Changes to a minibinder against a Mycoplasma DNA methyltransferase

The target is the site-specific DNA-methyltransferase (adenine-specific) of Mycoplasma miroungigenitalium.

Target sequence: MYRTFHRRRSSFFHIQPKDFIINDINSELINTYKCFTNKRNYNGLIKILENHALNHNDEYFYEIRYLDRDSNFSLLTRPERAARLIYLNKSCFNGLYRVNKKGFFNVPSGKKNIVKLFDNENFDSI

Starting binder sequence: MEEEEEEEEEVDYENLKLLRTYFFELYKSALKNYGNEFSPENRAKLEKIYKQIDKELEERLKQ

Folding the sequences together gives this model.
Amino acid sequence: MYRTFHRRRSSFFHIQPKDFIINDINSELINTYKCFTNKRNYNGLIKILENHALNHNDEYFYEIRYLDRDSNFSLLTRPERAARLIYLNKSCFNGLYRVNKKGFFNVPSGKKNIVKLFDNENFDSI
Amino acid sequence: MEEEEEEEEEVDYENLKLLRTYFFELYKSALKNYGNEFSPENRAKLEKIYKQIDKELEERLKQ
């Protein structure tokens, strides 16, 4: 299945913004859940989330948010896509999910210094 | 000869609980921000997908 176009539409079509949002949310739910049913994807997801938490600051938040505006966004792996949305949700203002009319995530930074994401507890004590 | 498809994931129990919370918050945010604009069909589809996944997560947490 290759419906990876998250926001490329002709300006002549009157696509309802709410239908686009629904499709994005359903896709992210399914994609993220699939990371938890496959060990390789799960381990990848956890490692990427730990990296996001370590690098987190206001500038990094906007770099990660920007990814859906990049033409290479469709090349993200399943764990990368899941990790991005989880990170944005935990680090954005009020944990909102909101996209503009082009489908780009547009919630500003929550200005948190530290974010708590999923992690791998077996290596945090050494 | 190995049964690698049976126990290929040892997902952290705490991370499953965090995932369940994350999905609930995402679902609630979507309904709060856009719920009045969803068609009945799209709202039902979102609810069905969310509830199916949440039920599967709950079953995994009980194991």
């Amino acid at each position: 299945m290759y419906r990876t176009f998250h926001r490329r539409r002709s300006s002549f079509f009157h696509i309802q913004p709410k239908d686009f949002i629904i499709n994005d949310i359903n896709s992210e739910l399914i994609n993220t859940y699939k990371c938890f049913t496959n060990k390789r994807n799960y381990n990848g997801l956890i490692k990427i989330l730990e990296n996001h938490a370590l690098n987190h600051n206001d500038e990094y938040f906007y770099e990660i948010r920007y990814l859906d505006r990049d033409s290479n966004f469709s090349l993200l792996t399943r764990p990368e896509r899941a990790a991005r949305l989880i990170y944005l949700n935990k680090s954005c203002f009020n944990g909102l999910y909101r996209v503009n009319k082009k489908g780009f995530f547009n919630v500003p930074s929550g200005k948190k210094n530290i974010v708590k994401l999923f992690d791998n507890e077996n290596f945090d004590s050494i | 000869m190995e049964e690698e498809e049976e126990e290929e994931e040892e997902v952290d129990y705490e991370n499953l609980k965090l995932l369940r919370t994350y999905f609930f918050e995402l679902y609630k945010s979507a309904l709060k921000n856009y719920g009045n604009e969803f068609s009945p069909e799209n709202r039902a589809k979102l609810e069905k997908i969310y509830k199916q996944i949440d039920k599967e997560l709950e079953e995994r947490l009980k194991q």

All structures and binding effects described here are computed predictions, and none has been measured.

The binder's L18, in its first helix, rests against F118 of the target. Is L18->F deleterious to binding?

Prediction: Yes, strongly deleterious. The variant cannot be placed on the target with confidence. Phenylalanine is hydrophobic like leucine, but its broad, rigid ring may not fit the same space.

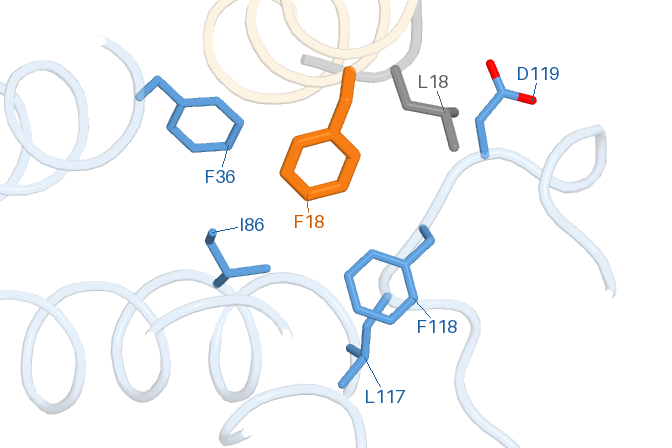
L18->F near target F36, L117 and F118, with the old side chain in gray, the new one in orange and target residues in blue. The close-ups each come from a single predicted structure, whose polar contacts are dashed; some don't hold up in repeat predictions, and the text doesn't count them.

The binder's N15, also in the first helix, hydrogen bonds to target Y42 and the backbone of D119, and touches F118. Following N15->K, how does the binder compare with the parent sequence?

Prediction: It binds worse, and its position becomes uncertain. A short amide can both donate and accept hydrogen bonds, an arrangement that a long, charged lysine probably cannot reproduce.

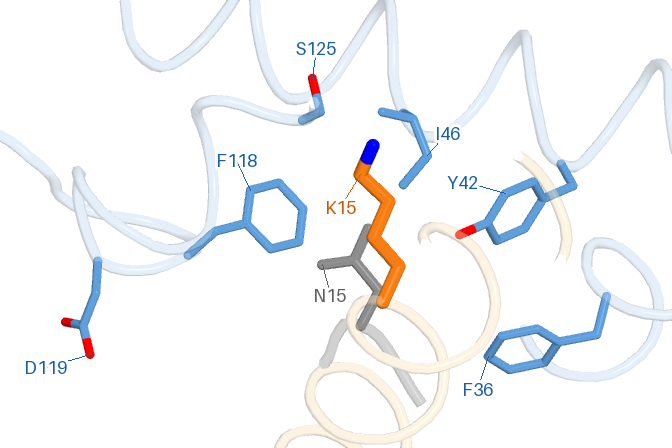
N15->K with target Y42, F118 and D119.

Late in the first helix, binder Y34 lies against target I21 and hydrogen bonds to the backbone of V99. Does Y34->Q compromise binding?

Prediction: Yes, severely. No reliable complex emerges. Glutamine can form hydrogen bonds, but it likely lacks the reach and flat surface that let tyrosine serve both partners.

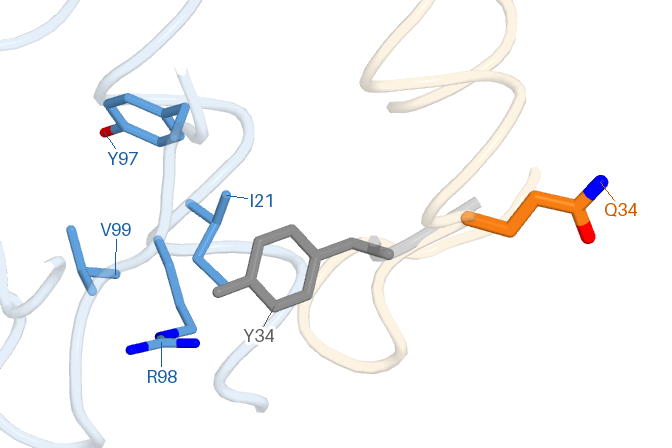
Y34->Q overlaid on the parent's pose, with target I21, R98 and V99.

In the binder's second helix, I53 sits against target L29 and Y33. Is I53->Y a neutral change for binding?

Prediction: No, it is highly detrimental, leaving no dependable binding arrangement. Tyrosine may be too bulky where the binder lies close to this target helix.

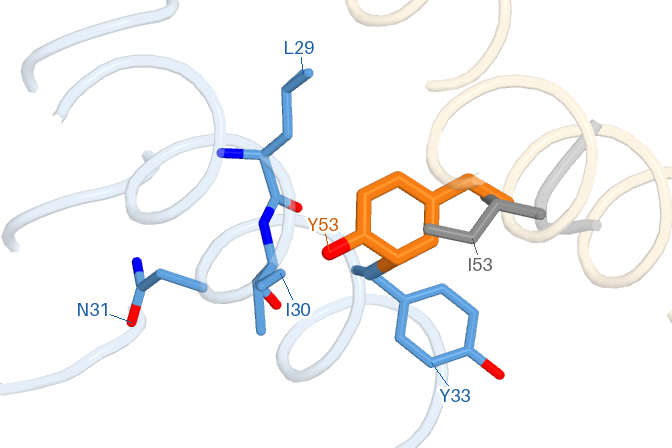
I53->Y with target L29, I30 and Y33.

The ring of Y22, midway along the binder's first helix, contacts target I86 and N89. Is Y22->Q deleterious to binding?

Prediction: Yes, very much so. The model no longer settles on a position for the binder. A flexible, polar glutamine is probably a poor substitute for an aromatic ring against the hydrophobic I86.

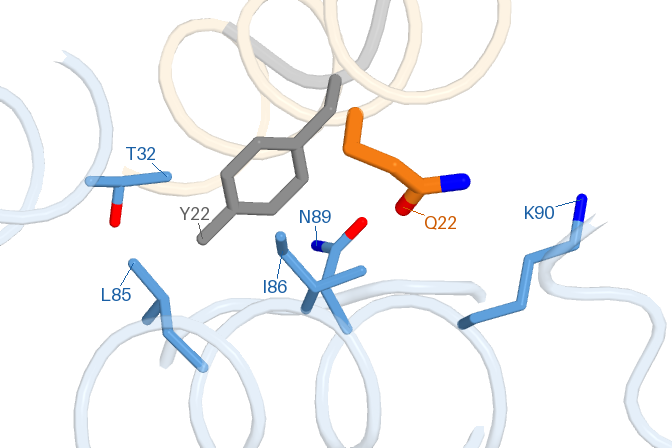
Y22->Q with target L85, I86 and N89.

Toward the end of the second helix, binder L57 touches target Y33. Following L57->I, how does binding compare with that of the parent sequence?

Prediction: The variant binds better and becomes the parent sequence. I57 contacts target Y33, F36 and T37, and the binder shifts. Binder N15 loses its hydrogen bond to the target's D119 backbone, while binder Y22 and L26 leave target N89 and I25, respectively. Isoleucine branches closer to the backbone and may fit this surface better, though the shift makes a purely local explanation uncertain.

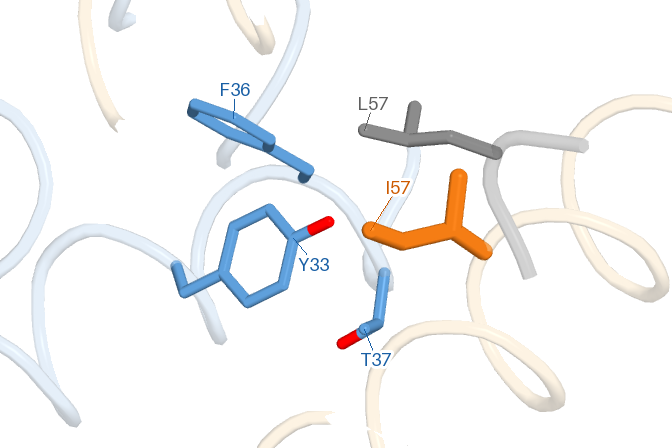
L57->I with target Y33, F36 and T37, the old binder overlaid on the new pose.

In the shifted complex, binder I53 touches target Y33 and K34. Does I53->Y compromise binding in this setting?

Prediction: Yes, badly. Again there is no trustworthy placement. The same result in both parents suggests that this position needs a compact side chain.

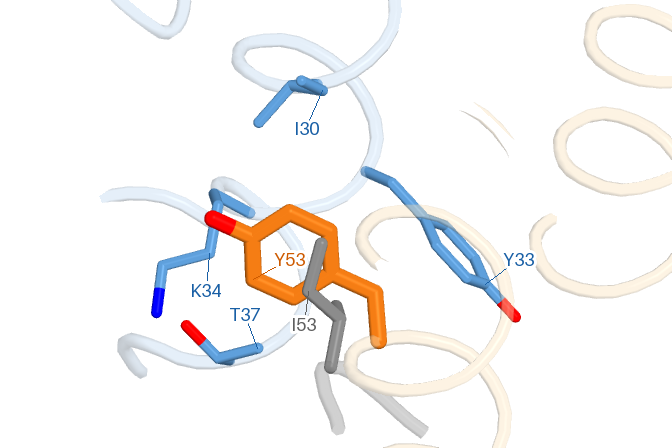
I53->Y overlaid on the parent's pose, with target I30, Y33 and K34.

L19, in the binder's first helix, nestles among target F36, Y42, L45, I46 and F118. Is L19->F neutral for binding?

Prediction: No, it is very detrimental, and the complex is poorly defined. Leucine may already fill this hydrophobic pocket, leaving little room for a ring.

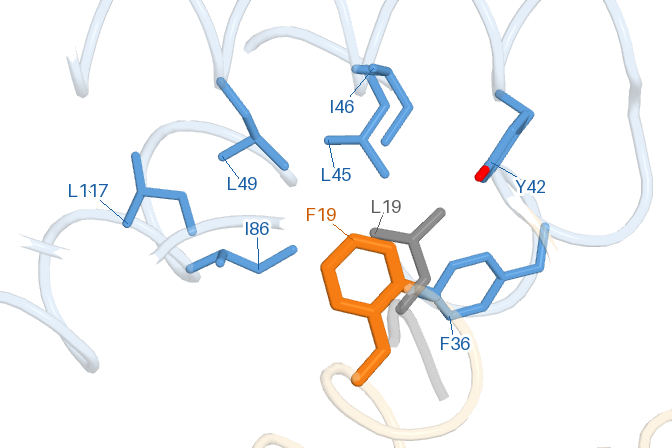
L19->F with target F36, Y42, L45 and I46.

In the second helix, binder L46 contacts target N26 and I30, and binder Y50 contacts target Y33. Is L46->P/Y50->L deleterious to binding?

Prediction: Yes, severely. The binder has no convincing docked position. Proline lacks the backbone NH that sustains a helix and is the likelier cause, but the loss of the Y50 ring cannot be judged separately.

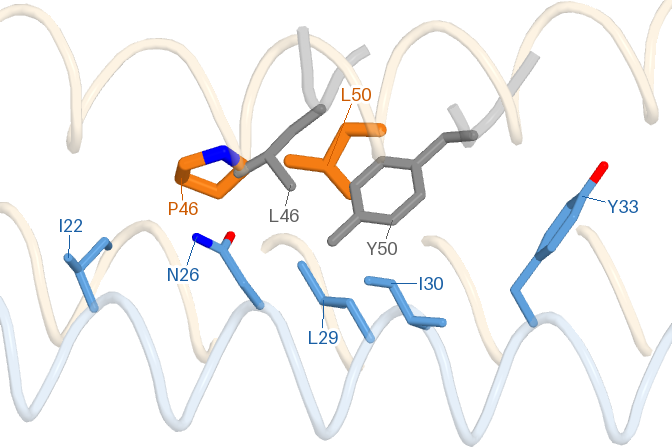
L46->P/Y50->L with target N26, I30 and Y33.

Binder N15 now touches target I46. Binder Y34 contacts target I22, I25, Y97 and R98 and hydrogen bonds to the V99 backbone. Following N15->D/Y34->H, how does the binder compare with the parent sequence?

Prediction: It binds far worse, with no well-supported placement. Aspartate brings a charge beside a hydrophobic residue, and histidine is shorter and more polar than tyrosine. Either or both could be responsible.

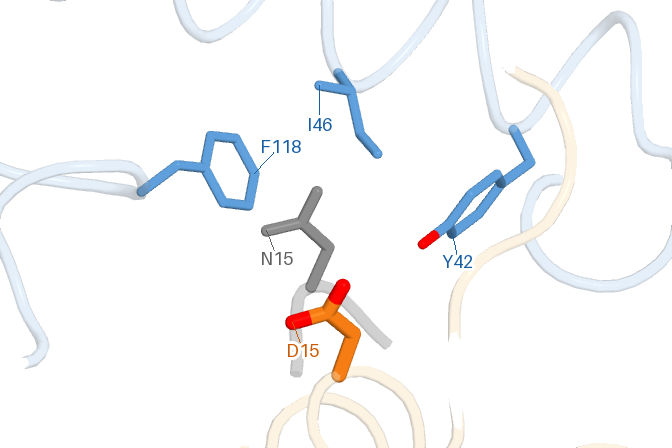
N15->D overlaid on the parent's pose, with target Y42, I46 and F118.

Binder Y22 currently lies against target I86, K90 and L117 and hydrogen bonds to the L117 backbone. Does Y22->F compromise binding?

Prediction: No, it is an improvement, and the parent sequence now carries Y22->F/L57->I. F22 contacts target L85, I86 and N89. Binder N15 regains its hydrogen bond to the target's D119 backbone, and binder L19 reaches target Y33. The gain comes even though binder E25 loses its salt bridge to target K90 and binder D12 approaches the like-charged target D119. Considered alongside Y22->Q, this suggests that the site wants a hydrophobic ring and that the hydroxyl is dispensable.

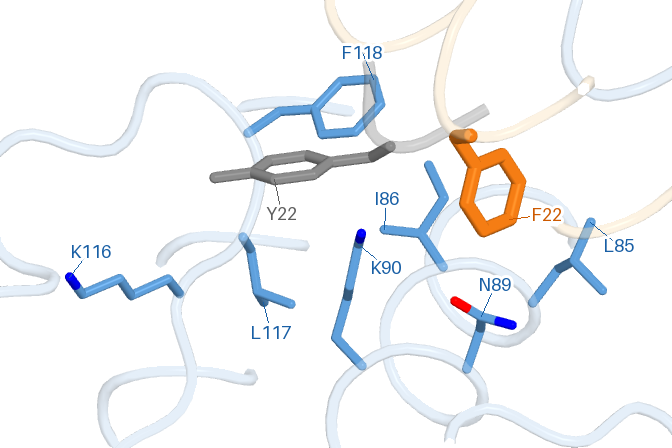
Y22->F with target L85, I86, N89, K90 and L117.

Binder Y34 now touches target I21 and R98, still bonding to the V99 backbone. R60, late in the binder's second helix, hydrogen bonds to target Y33 and the F36 backbone. Is Y34->Q/R60->K neutral for binding?

Prediction: No, it is strongly detrimental, and no clear binding mode is found. Lysine keeps arginine's charge with less scope for hydrogen bonding, but the earlier result for Y34->Q makes the missing ring the stronger suspect.

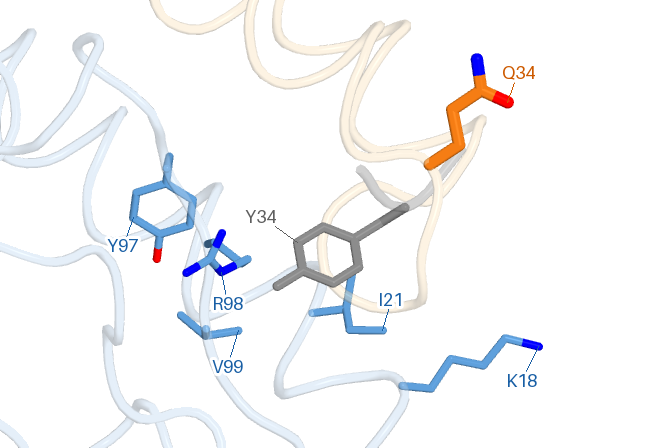
Y34->Q with target I21, R98 and V99.

With binder R60 left in place, is Y34->Q alone, at the same contact with target I21, R98 and V99, deleterious to binding?

Prediction: Yes, highly deleterious, again without a reliable complex. This change is enough to account for the preceding loss, so the effect of R60->K remains unknown. Tyrosine appears to anchor this end of the first helix.

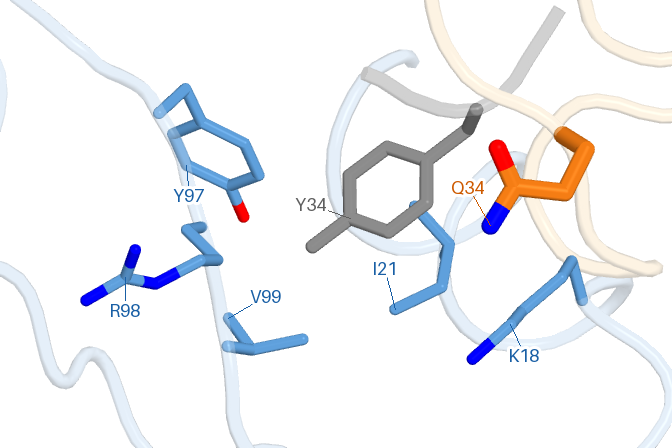
Y34->Q overlaid on the parent's pose, with target I21, Y97, R98 and V99.

Binder L18 still rests on target F118, whereas L61, at the end of the second helix, makes no consistent target contact. Following L18->K/L61->I, how does the binder compare with the parent sequence?

Prediction: It binds much worse. K18 still touches target F118, and I61 has no lasting contact. Binder R60 gives up its hydrogen bond to the target's F36 backbone and touches T37, while binder D12 moves away from target D119. A charged residue beside F118 may be costly, but this variant cannot separate the two changes.

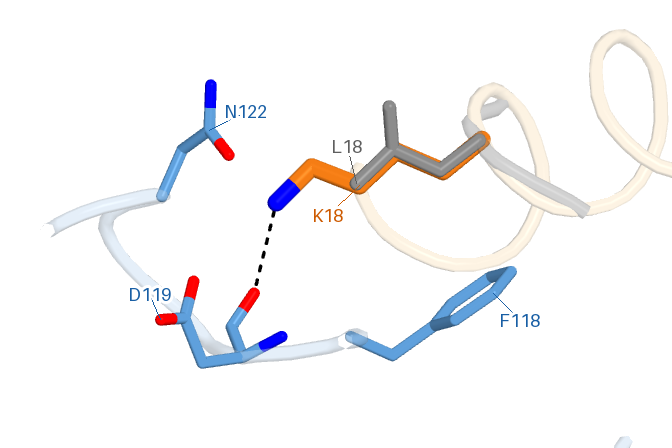
L18->K with target F118, D119 and N122.

Does L18->K by itself, replacing the leucine against target F118, compromise binding?

Prediction: Yes, though less than the paired change does. K18 keeps the contact, binder F22 also reaches target F118, and binder R60 again trades the target's F36 backbone for T37. The backbone of binder D12 loses its hydrogen bond to target Y42. Lysine's hydrocarbon stem probably replaces leucine only in part, and with L18->F this suggests that both shape and hydrophobicity matter. L61->I seems to add to the loss in the pair, for reasons the contacts do not reveal.

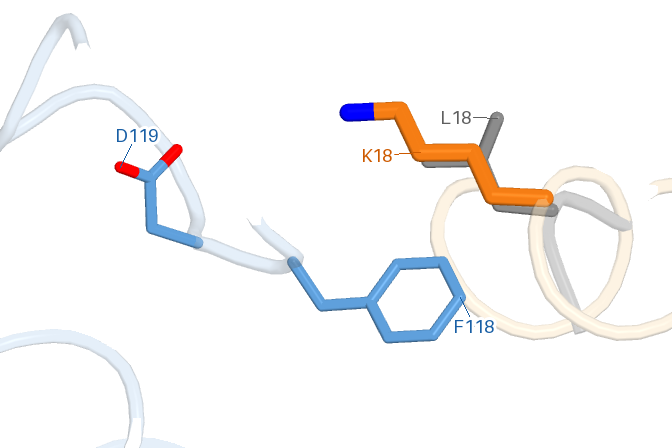
L18->K with target F118 and D119.

Binder F22 contacts target L85, I86 and N89, and its neighbor F23 contacts target L29, T32 and Y33. Is F22->L/F23->P neutral for binding?

Prediction: No, it is severely detrimental, and the binder's placement is unresolved. Both rings are removed, and proline probably distorts the middle of the first helix. Whether leucine alone would serve at position 22 stays open.

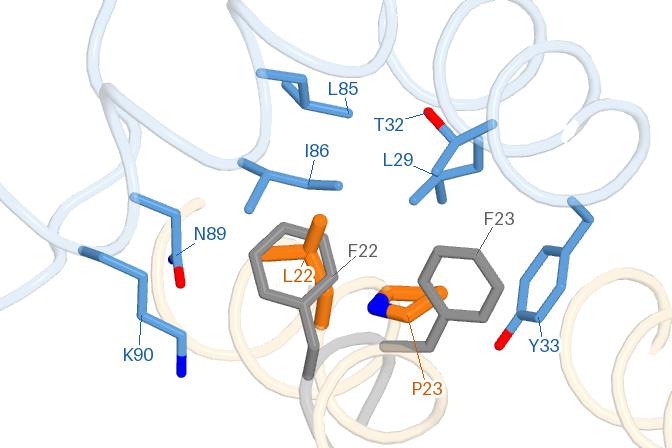
F22->L/F23->P with target L29, Y33, L85 and I86.

Binder L18 touches target F118, and binder I57 touches target Y33. Is L18->G/I57->F deleterious to binding?

Prediction: Yes, strongly, with no credible docked arrangement. Glycine removes a hydrophobic side chain and tends to destabilize helices, while phenylalanine may crowd target Y33. The share due to each is unknown.

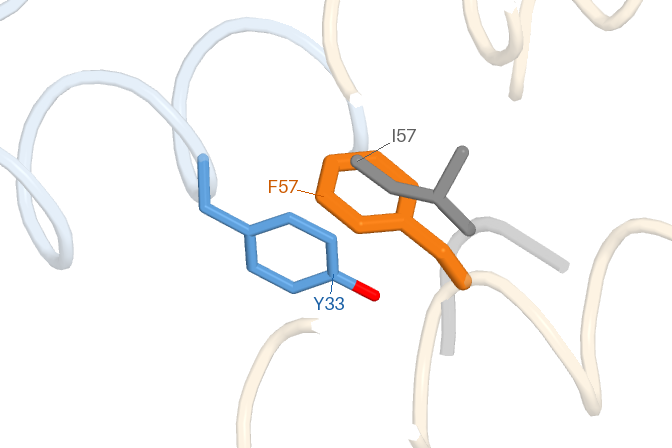
I57->F with target Y33.

At opposite ends of the binder's first helix, E14 has no persistent target contact and N33 hydrogen bonds to the backbone of target Y97. Following E14->Y/N33->V, how does the binder compare with the parent sequence?

Prediction: It binds better, and both changes are kept. Y14 rests against target N122, and V33 contacts target R98 in place of the former hydrogen bond. Added packing at the edges of the interface may explain the gain, but neither change can be credited individually.

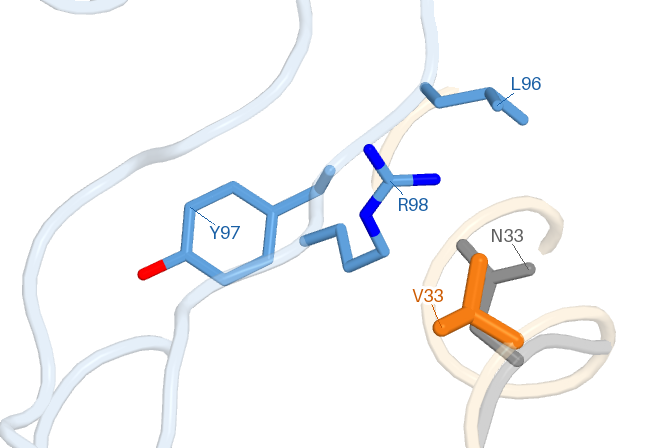
N33->V with target L96, Y97 and R98.

The best design overall carries E14->Y/Y22->F/N33->V/L57->I. Its interface is modelled with confidence, and it is predicted to bind far better than the starting binder.

Final binder sequence: MEEEEEEEEEVDYYNLKLLRTFFFELYKSALKVYGNEFSPENRAKLEKIYKQIDKEIEERLKQ

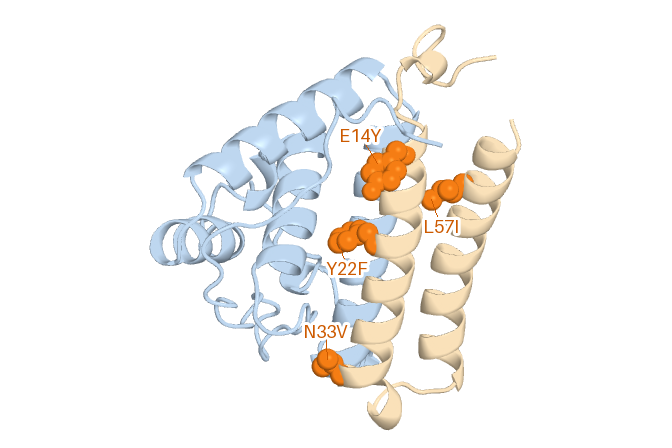
The whole final complex, with the target in pale blue, the binder in pale orange and side chains that differ from the start as orange spheres.

For this target, the predictions favor a closely fitted hydrophobic face on the binder's first helix. Leucine suits binder position 18 against target F118, and position 19 among target Y33, F36 and F118. Phenylalanine is preferred at binder position 22, against target L85, I86 and N89. Two polar anchors flank this core: binder N15 bonds to target Y42 and the D119 backbone, and binder Y34 combines ring packing on target I21 and R98 with a bond to the V99 backbone. At the edges, binder Y14 and V33 are favored as a pair.

On the second helix, the predictions favor compact, branched isoleucines at binder positions 53 and 57, both against target Y33. Binder F23, L46 and R60 also contribute contacts, though none is changed alone. The predictions argue against rings at binder positions 18, 19 and 53, lysine at 15 or 18, and glutamine at 22 or 34. Proline within either helix also looks unwise, although it is only tested alongside other changes.